The target is GDP-mannose pyrophosphatase from an Acidobacteriota bacterium, possibly a single domain of the enzyme.

Target sequence: MSPEGPTHNIVSWQASDPETLAETKVFSLHRKWVTSSNDPSRCGEFVYLDAPDWVNVIALTADDCVVLIEQFRHGIEEVTLEIPGGSVDPGEAPLHGGLRELREETGYDGADACIIGVVAPNPAIINNRCHTVLVRGAAAVGAPQLQGYEDIHTKLVPLADVPDLIRSGTICHSLVIAAFHHFDLRRDP

Starting minibinder sequence: MDKRSVLEYLGYSDEQIEDILKDVKSKEELREFVKKQFKEDGLYDPENPIQKKRYEKALKKVEEIN

A model of the two together, with the target as the first chain:
Amino acid sequence: MSPEGPTHNIVSWQASDPETLAETKVFSLHRKWVTSSNDPSRCGEFVYLDAPDWVNVIALTADDCVVLIEQFRHGIEEVTLEIPGGSVDPGEAPLHGGLRELREETGYDGADACIIGVVAPNPAIINNRCHTVLVRGAAAVGAPQLQGYEDIHTKLVPLADVPDLIRSGTICHSLVIAAFHHFDLRRDP
Amino acid sequence: MDKRSVLEYLGYSDEQIEDILKDVKSKEELREFVKKQFKEDGLYDPENPIQKKRYEKALKKVEEIN
Repeated sequence: MSPEGPTHNIVSWQASDPETLAETKVFSLHRKWVTSSNDPSRCGEFVYLDAPDWVNVIALTADDCVVLIEQFRHGIEEVTLEIPGGSVDPGEAPLHGGLRELREETGYDGADACIIGVVAPNPAIINNRCHTVLVRGAAAVGAPQLQGYEDIHTKLVPLADVPDLIRSGTICHSLVIAAFHHFDLRRDP
Repeated sequence: MDKRSVLEYLGYSDEQIEDILKDVKSKEELREFVKKQFKEDGLYDPENPIQKKRYEKALKKVEEIN
């Protein structure tokens, strides 16, 4: 029988049960021992973040504005322009998490909502997904209900301005850019 | 339409759906699950027309099973 195909495929590795190294309010740090299924001499420690799934929300008003937010992001120490979002609570549907975060951060809500995309934020080191919710017909239904230390300002911008905000780097958050990419793909048959 | 399709419409992940379907076996159980989850998630206020409309649409999807 002649050899067939490649010498190996990329396959999952064998992994130990994870050990928690540290816990924080927003994620925990884990390690596990991994062993290559293709070559057992390839083994070692793998360290990763365990976090809840995330959501973000593209909320469109009836006059084609998008609901954006500004806040100071401690990680890069800058004020960013983003879409609303946050963590999915335990047992919560990602769609519901998106609606909750939109309402809490901006006071906006809408009856027409769906998931339009799911990404892995950083599959090399974190085990979660980010779900993008599209809300159409969004309207202000009350004041924001900001949590804890949140300091968030709501801005409406025309949807048509978003490409230039991304191009210029004014919108710099990768998950926000990915959300708008999923949104744009829904419009291209 | 079946229970899985309704849970997908409601935005649950595949993993969540597998867990939910271990305990939710009938249309009636799904209806009660949906009602409970909307209340627990803070997504039903009968004085809020947007939330009311969304809740009624979700229950309508449940009633379309079978």

All structures and binding effects described here come from computation, not from experiment.

## Variant 1: Lys57Asn

Replacing Lys57 with asparagine in the binder's fourth helix leaves predicted affinity essentially unchanged. Neither side chain makes a steady contact with the target, which probably explains why length and charge matter so little here. The starting sequence remains the working design.

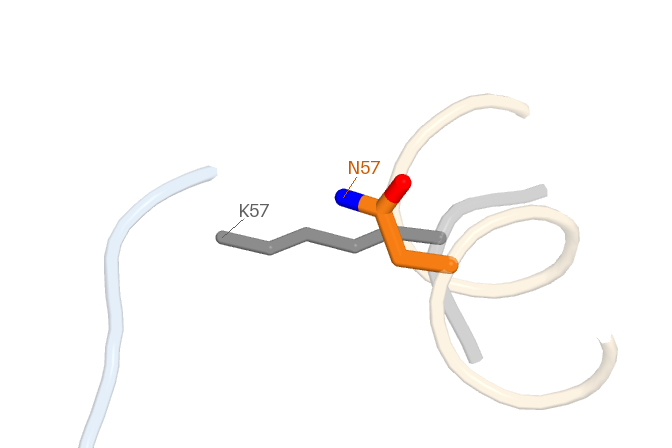
Lys57Asn, with no target residue near enough to draw; in the close-ups, the old side chain is gray, the new one orange and target residues blue. Throughout, dashed lines are the polar contacts of just the one model drawn; the text goes by what most predictions agree on, which may be fewer bonds.

## Variant 2: Lys3Arg, Leu43Phe and Gln51Leu

With Lys3Arg, Leu43Phe and Gln51Leu together, the binder ranks far higher. Leu43, in the loop between the binder's third and fourth helices, lies against His96 and Leu99 on a target helix. Phenylalanine keeps those contacts and reaches the target's Arg100 as well, plausibly because a broad ring covers more of the helix face.

Position 3, in the first helix, has no steady target contact before or after, while Gln51Leu in the fourth gives up a glancing touch with the target's Asp109. Elsewhere, the binder's Asp41 goes from a like-charge approach to the target's Glu92 to a packing contact with it. This comparison alone cannot divide the credit among the replacements, and all three enter the working design.

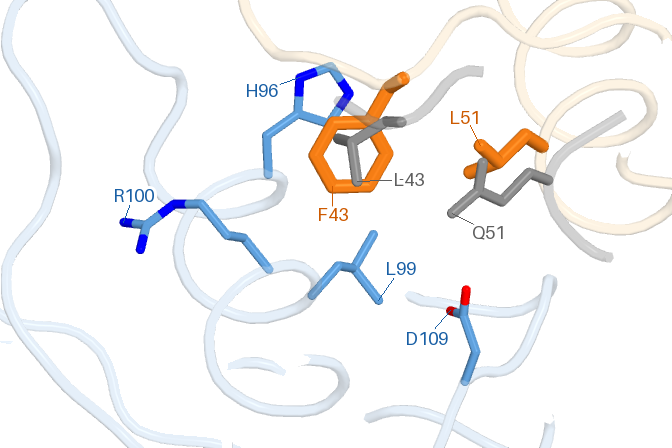
Leu43Phe and Gln51Leu, shown with the target's His96, Leu99, Arg100 and Asp109.

## Variant 3: Lys53Phe

Lys53Phe, in the fourth helix, is expected to reduce affinity sharply. Both side chains rest against Ala111 in a target loop, so the contacts do not explain the loss. A rigid ring may suit this spot less well than a flexible chain with a polar tip. Lys53 stays.

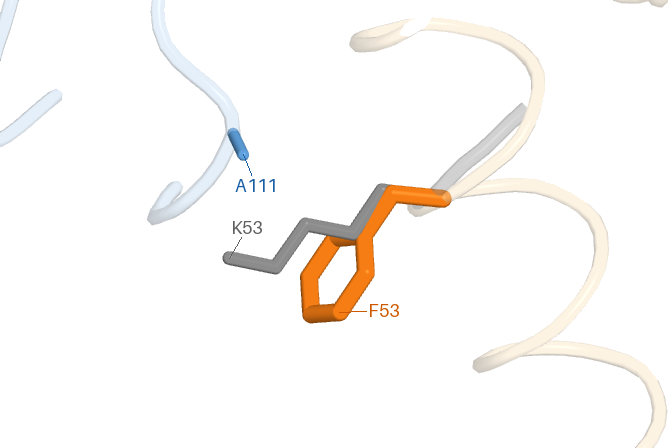
Lys53Phe beside the target's Ala111.

## Variant 4: Leu10Lys

Predicted affinity decreases steeply with Leu10Lys. The leucine, in the binder's first helix, only brushes the target's Ala93 and Leu95, yet with lysine the complex can no longer be modelled with confidence. A charge may be costly beside these nonpolar residues, or it may disturb the binder's own packing. The working design keeps leucine.

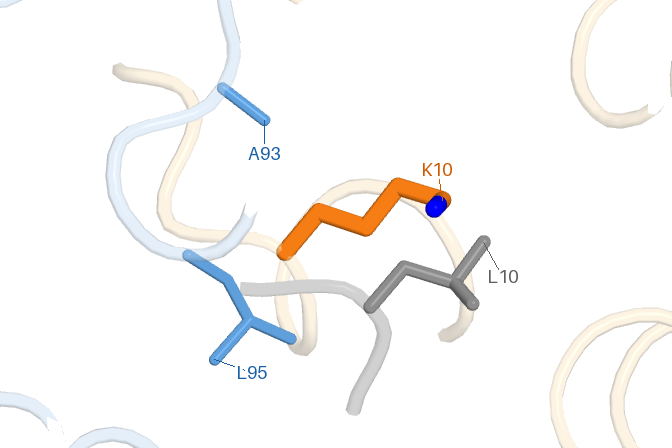
Leu10Lys with the target's Ala93 and Leu95.

## Variant 5: Asp41Leu

The Asp41Leu variant is far inferior by the score. Asp41, in the third helix, sits against the target's Glu92 and His96 and hydrogen-bonds to the histidine. Leucine has no side-chain atoms that can make such a bond, and the variant yields no reliable binding arrangement. The likely reading is that His96 needs a polar partner here, so aspartate is retained.

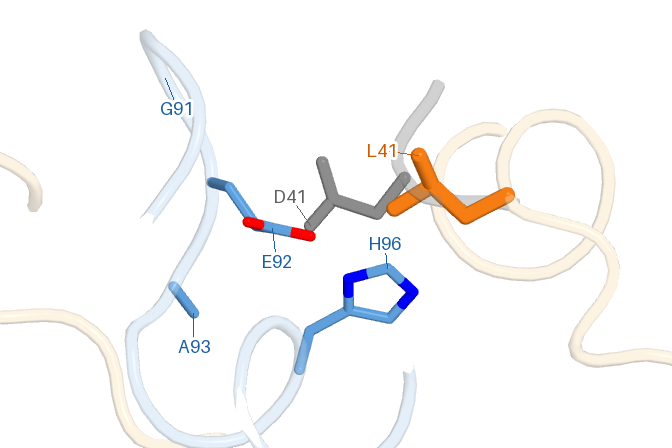
Asp41Leu among the target's Gly91, Glu92, Ala93 and His96.

## Variant 6: Phe43Leu

Phe43Leu, which restores the original loop residue, ranks far lower. Phenylalanine spans the target's His96, Leu99 and Arg100, whereas leucine in this model reaches only His96. Because Arg3 and Leu51 are still present, the comparison isolates position 43 and supports the ring as a major contributor to the earlier predicted gain. Phe43 remains.

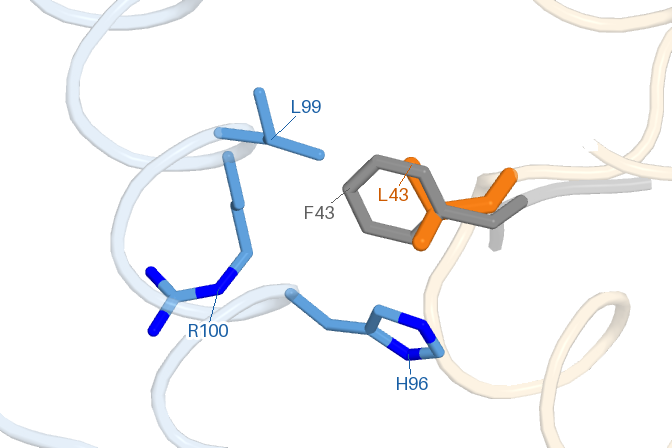
Phe43Leu against the target's His96, Leu99 and Arg100.

## Variant 7: Gln16Val, Phe38Leu and Phe43Tyr

Combining Gln16Val, Phe38Leu and Phe43Tyr brings a large decrease in predicted affinity. In the working design, Gln16 in the second helix hydrogen-bonds to the backbone of the target's Glu92. Phe38, in the third helix, lies against the target's His96, and Phe43 covers His96, Leu99 and Arg100.

Valine cannot make the glutamine's bond, leucine removes an aromatic face, and tyrosine adds a hydroxyl that needs room and a partner. Any of these could matter, but the variant has no trustworthy placement on the target and the effects cannot be separated. None is carried forward.

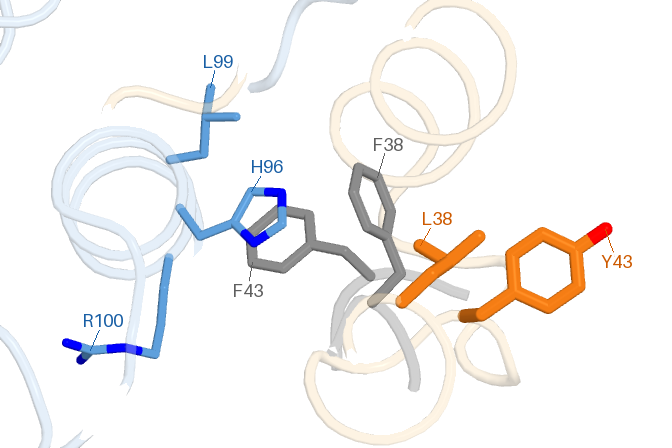
Phe43Tyr and Phe38Leu with the target's His96, Leu99 and Arg100, the variant overlaid on the earlier design's pose.

## Variant 8: Lys53Glu

Reversing a charge with Lys53Glu is expected to enhance affinity. Glutamate rests against the target's Ala111 just as lysine does, and no new salt bridge appears, so the contacts leave the gain unexplained. It may reflect broader electrostatics, or better charge balance along the binder's lysine-rich fourth helix. Glu53 joins the working design.

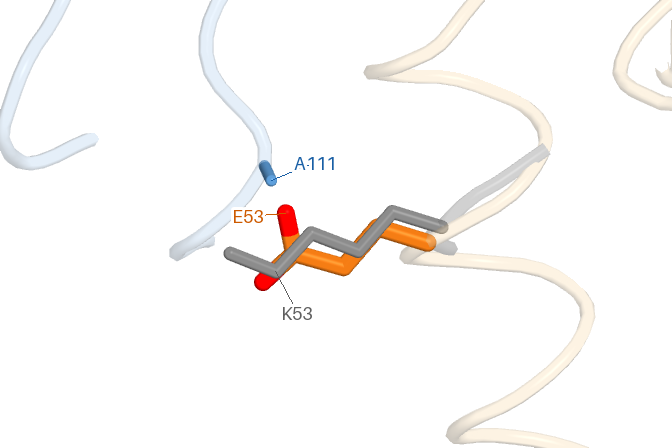
Lys53Glu next to the target's Ala111.

## Variant 9: Glu53Leu

With Glu53Leu, the binder ranks lower. Leucine preserves the contact with the target's Ala111, so touching that residue is evidently not the whole story. Taken with the phenylalanine result, this suggests a partly exposed position where a purely hydrophobic side chain is unhelpful. Glutamate is kept.

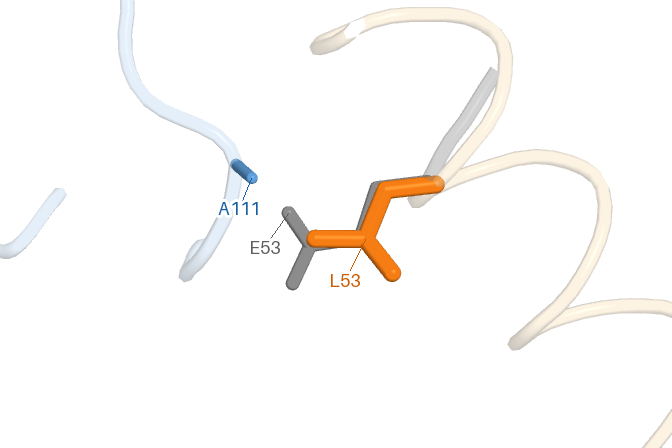
Glu53Leu and the target's Ala111.

## Variant 10: Glu53Asp

Shortening the side chain through Glu53Asp decreases predicted affinity. Aspartate keeps the charge but no longer holds a steady contact with the target's Ala111, and the binder's neighbouring Arg54 loses its contact with that alanine too. Aspartate is also less favorable in helices. The position seems to need both the reach and the acidic tip of glutamate, which stays.

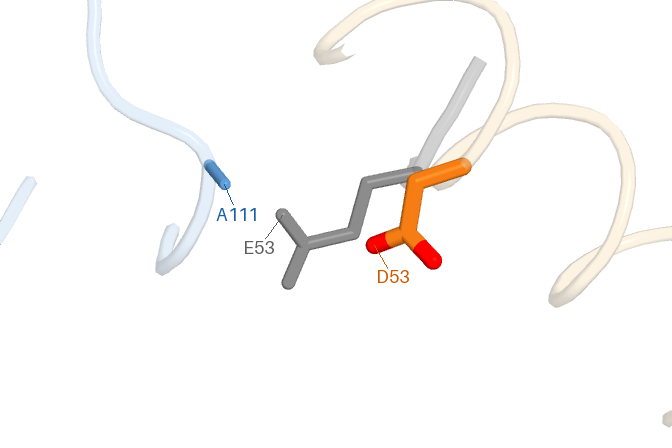
Glu53Asp near the target's Ala111.

## Variant 11: Asp41Asn

Asp41Asn is markedly inferior by the score. Like aspartate, asparagine lies against the target's His96 and hydrogen-bonds to it, so no lost contact accounts for the drop. The carboxylate itself may be what counts, since a charged acceptor can bond more strongly to histidine than a neutral amide can. Asp41 is retained.

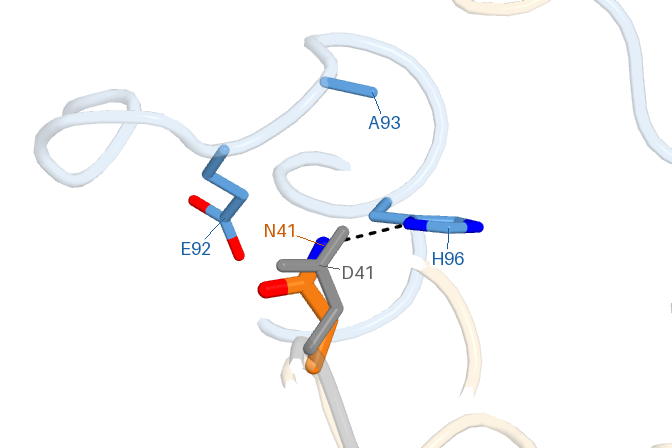
Asp41Asn with the target's Glu92, Ala93 and His96.

## Variant 12: Asp41Gln

A large reduction in affinity is predicted for Asp41Gln. Glutamine still hydrogen-bonds to the target's His96, and it also touches Glu92 and bonds to the backbone of Gly91. However, it loses aspartate's packing against the histidine, and the binder's Arg54 comes away from the target's Ala111.

Leucine, asparagine and glutamine all remove the negative charge and all fare poorly, which suggests that an extra hydrogen bond is no substitute for it. The working design is unchanged.

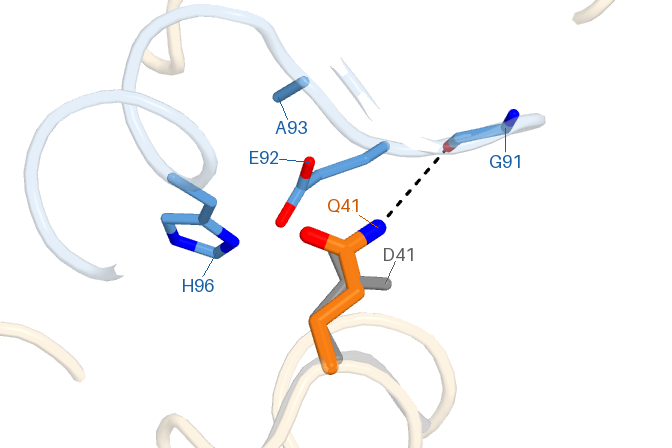
Asp41Gln among the target's Gly91, Glu92, Ala93 and His96.

## Variant 13: Arg54Leu

Predicted affinity increases with Arg54Leu in the fourth helix. Arginine lies against the target's Leu99 and Ala111, forms a salt bridge with Asp109 and hydrogen-bonds to the backbone of Gly110. Leucine keeps only the nonpolar contacts. Those may be the valuable part, since arginine's polar bonds must repay the cost of stripping water from a charged group and fixing a long side chain in place.

The rest of the interface adjusts and may contribute. The binder's Tyr9 now meets the target's Leu95, and Leu10 forms a backbone-to-backbone hydrogen bond with that same residue. Asp41 gains a bond to the target backbone at Ala93, while Gln16 loses its bond at Glu92. Leu54 is adopted into the working design.

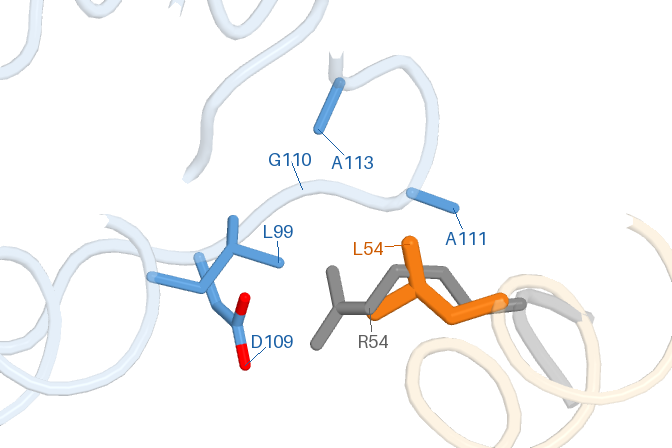
Arg54Leu with the target's Leu99, Asp109, Gly110, Ala111 and Ala113.

## Variant 14: Leu10Ala

The Leu10Ala variant ranks about level with the working design. The hydrogen bond to the target's Leu95 uses only backbone atoms, and it survives the smaller side chain.

Other contacts are traded. The binder's Tyr9 reaches the target's Cys114, Phe43 touches the target's Arg103, and the backbone of Gly42 bonds to that arginine. Meanwhile, the binder's Gln37 loses a bond to the target backbone at Gly91, and Asp41 loses its interactions with Glu92 and Ala93. These shifts may roughly cancel, and Leu10 stays.

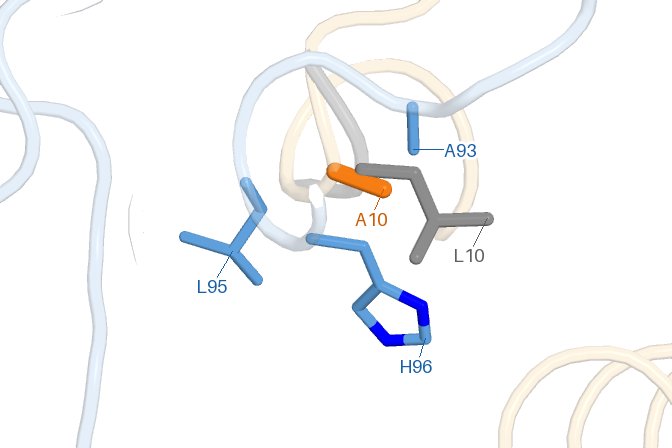
Leu10Ala beside the target's Ala93, Leu95 and His96.

## Variant 15: Leu10Phe

Leu10Phe makes no appreciable difference to predicted affinity. Phenylalanine keeps the backbone bond to the target's Leu95 and adds packing against Ala93, Leu95 and His96. The binder's Tyr9 gains contact with the target's Cys114 and a bond to the Ala113 backbone, and Gly42 bonds to the target's Arg103. Gln37 and Asp41 give up the same interactions as with alanine.

Position 10 thus appears tolerant of size among nonpolar residues. That points to charge as the trouble with lysine, although lysine was tried in an earlier working design. Leucine is kept.

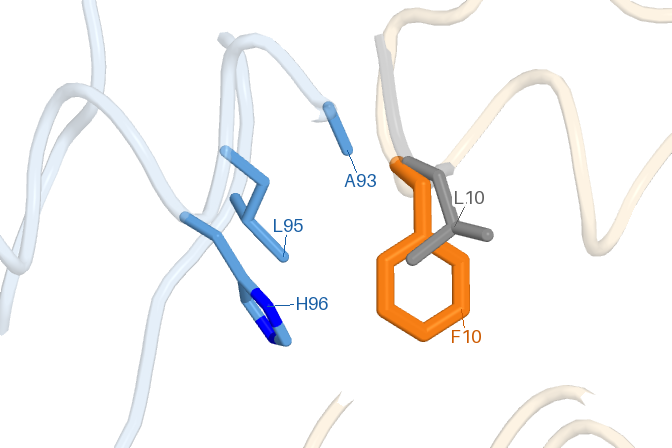
Leu10Phe beside the target's Ala93, Leu95 and His96.

## The resulting design

The best design overall is variant 13, which carries Lys3Arg, Leu43Phe, Gln51Leu, Lys53Glu and Arg54Leu. It ranks far higher than the start, and its interface is predicted with confidence.

Final minibinder sequence: MDRRSVLEYLGYSDEQIEDILKDVKSKEELREFVKKQFKEDGFYDPENPILKELYEKALKKVEEIN

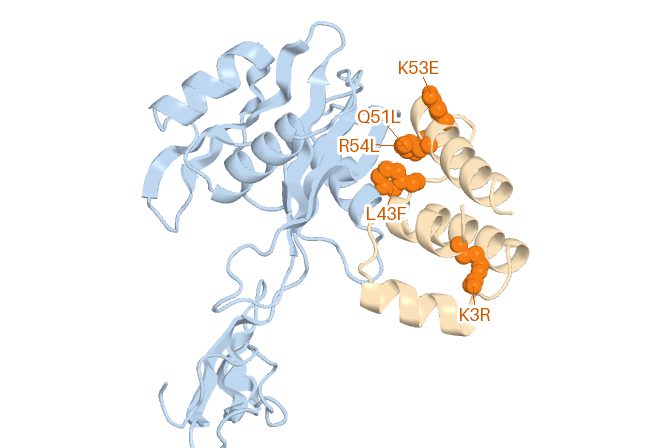
The whole final complex, with the target pale blue, the binder pale orange and side chains that differ from the start as orange spheres.

## What the predictions favor against this target

The modelled interface centers on the target helix bearing Leu95, His96, Leu99 and Arg100, flanked by the Gly91–Ala93 and Asp109–Ala111 loops. Around His96, the predictions favor aspartate at binder position 41 and phenylalanine at 43, where the ring extends to Leu99 and Arg100. Phe38 also lies against the histidine, though it is never varied alone.

Toward Ala111, they favor glutamate at binder position 53 and leucine at 54, which also meets Leu99 and outranks a salt-bridging arginine. The binder's Ile50 covers this loop, and Lys57 bonds to its backbone in the final model. On the other flank, position 10 accepts small or large nonpolar side chains while its backbone bonds to Leu95, with the binder's Tyr9, Tyr12 and Gln37 adding support.

The replacements to avoid, by these predictions, are neutral residues at 41, leucine at 43, hydrophobic residues or the shorter aspartate at 53, and lysine at 10.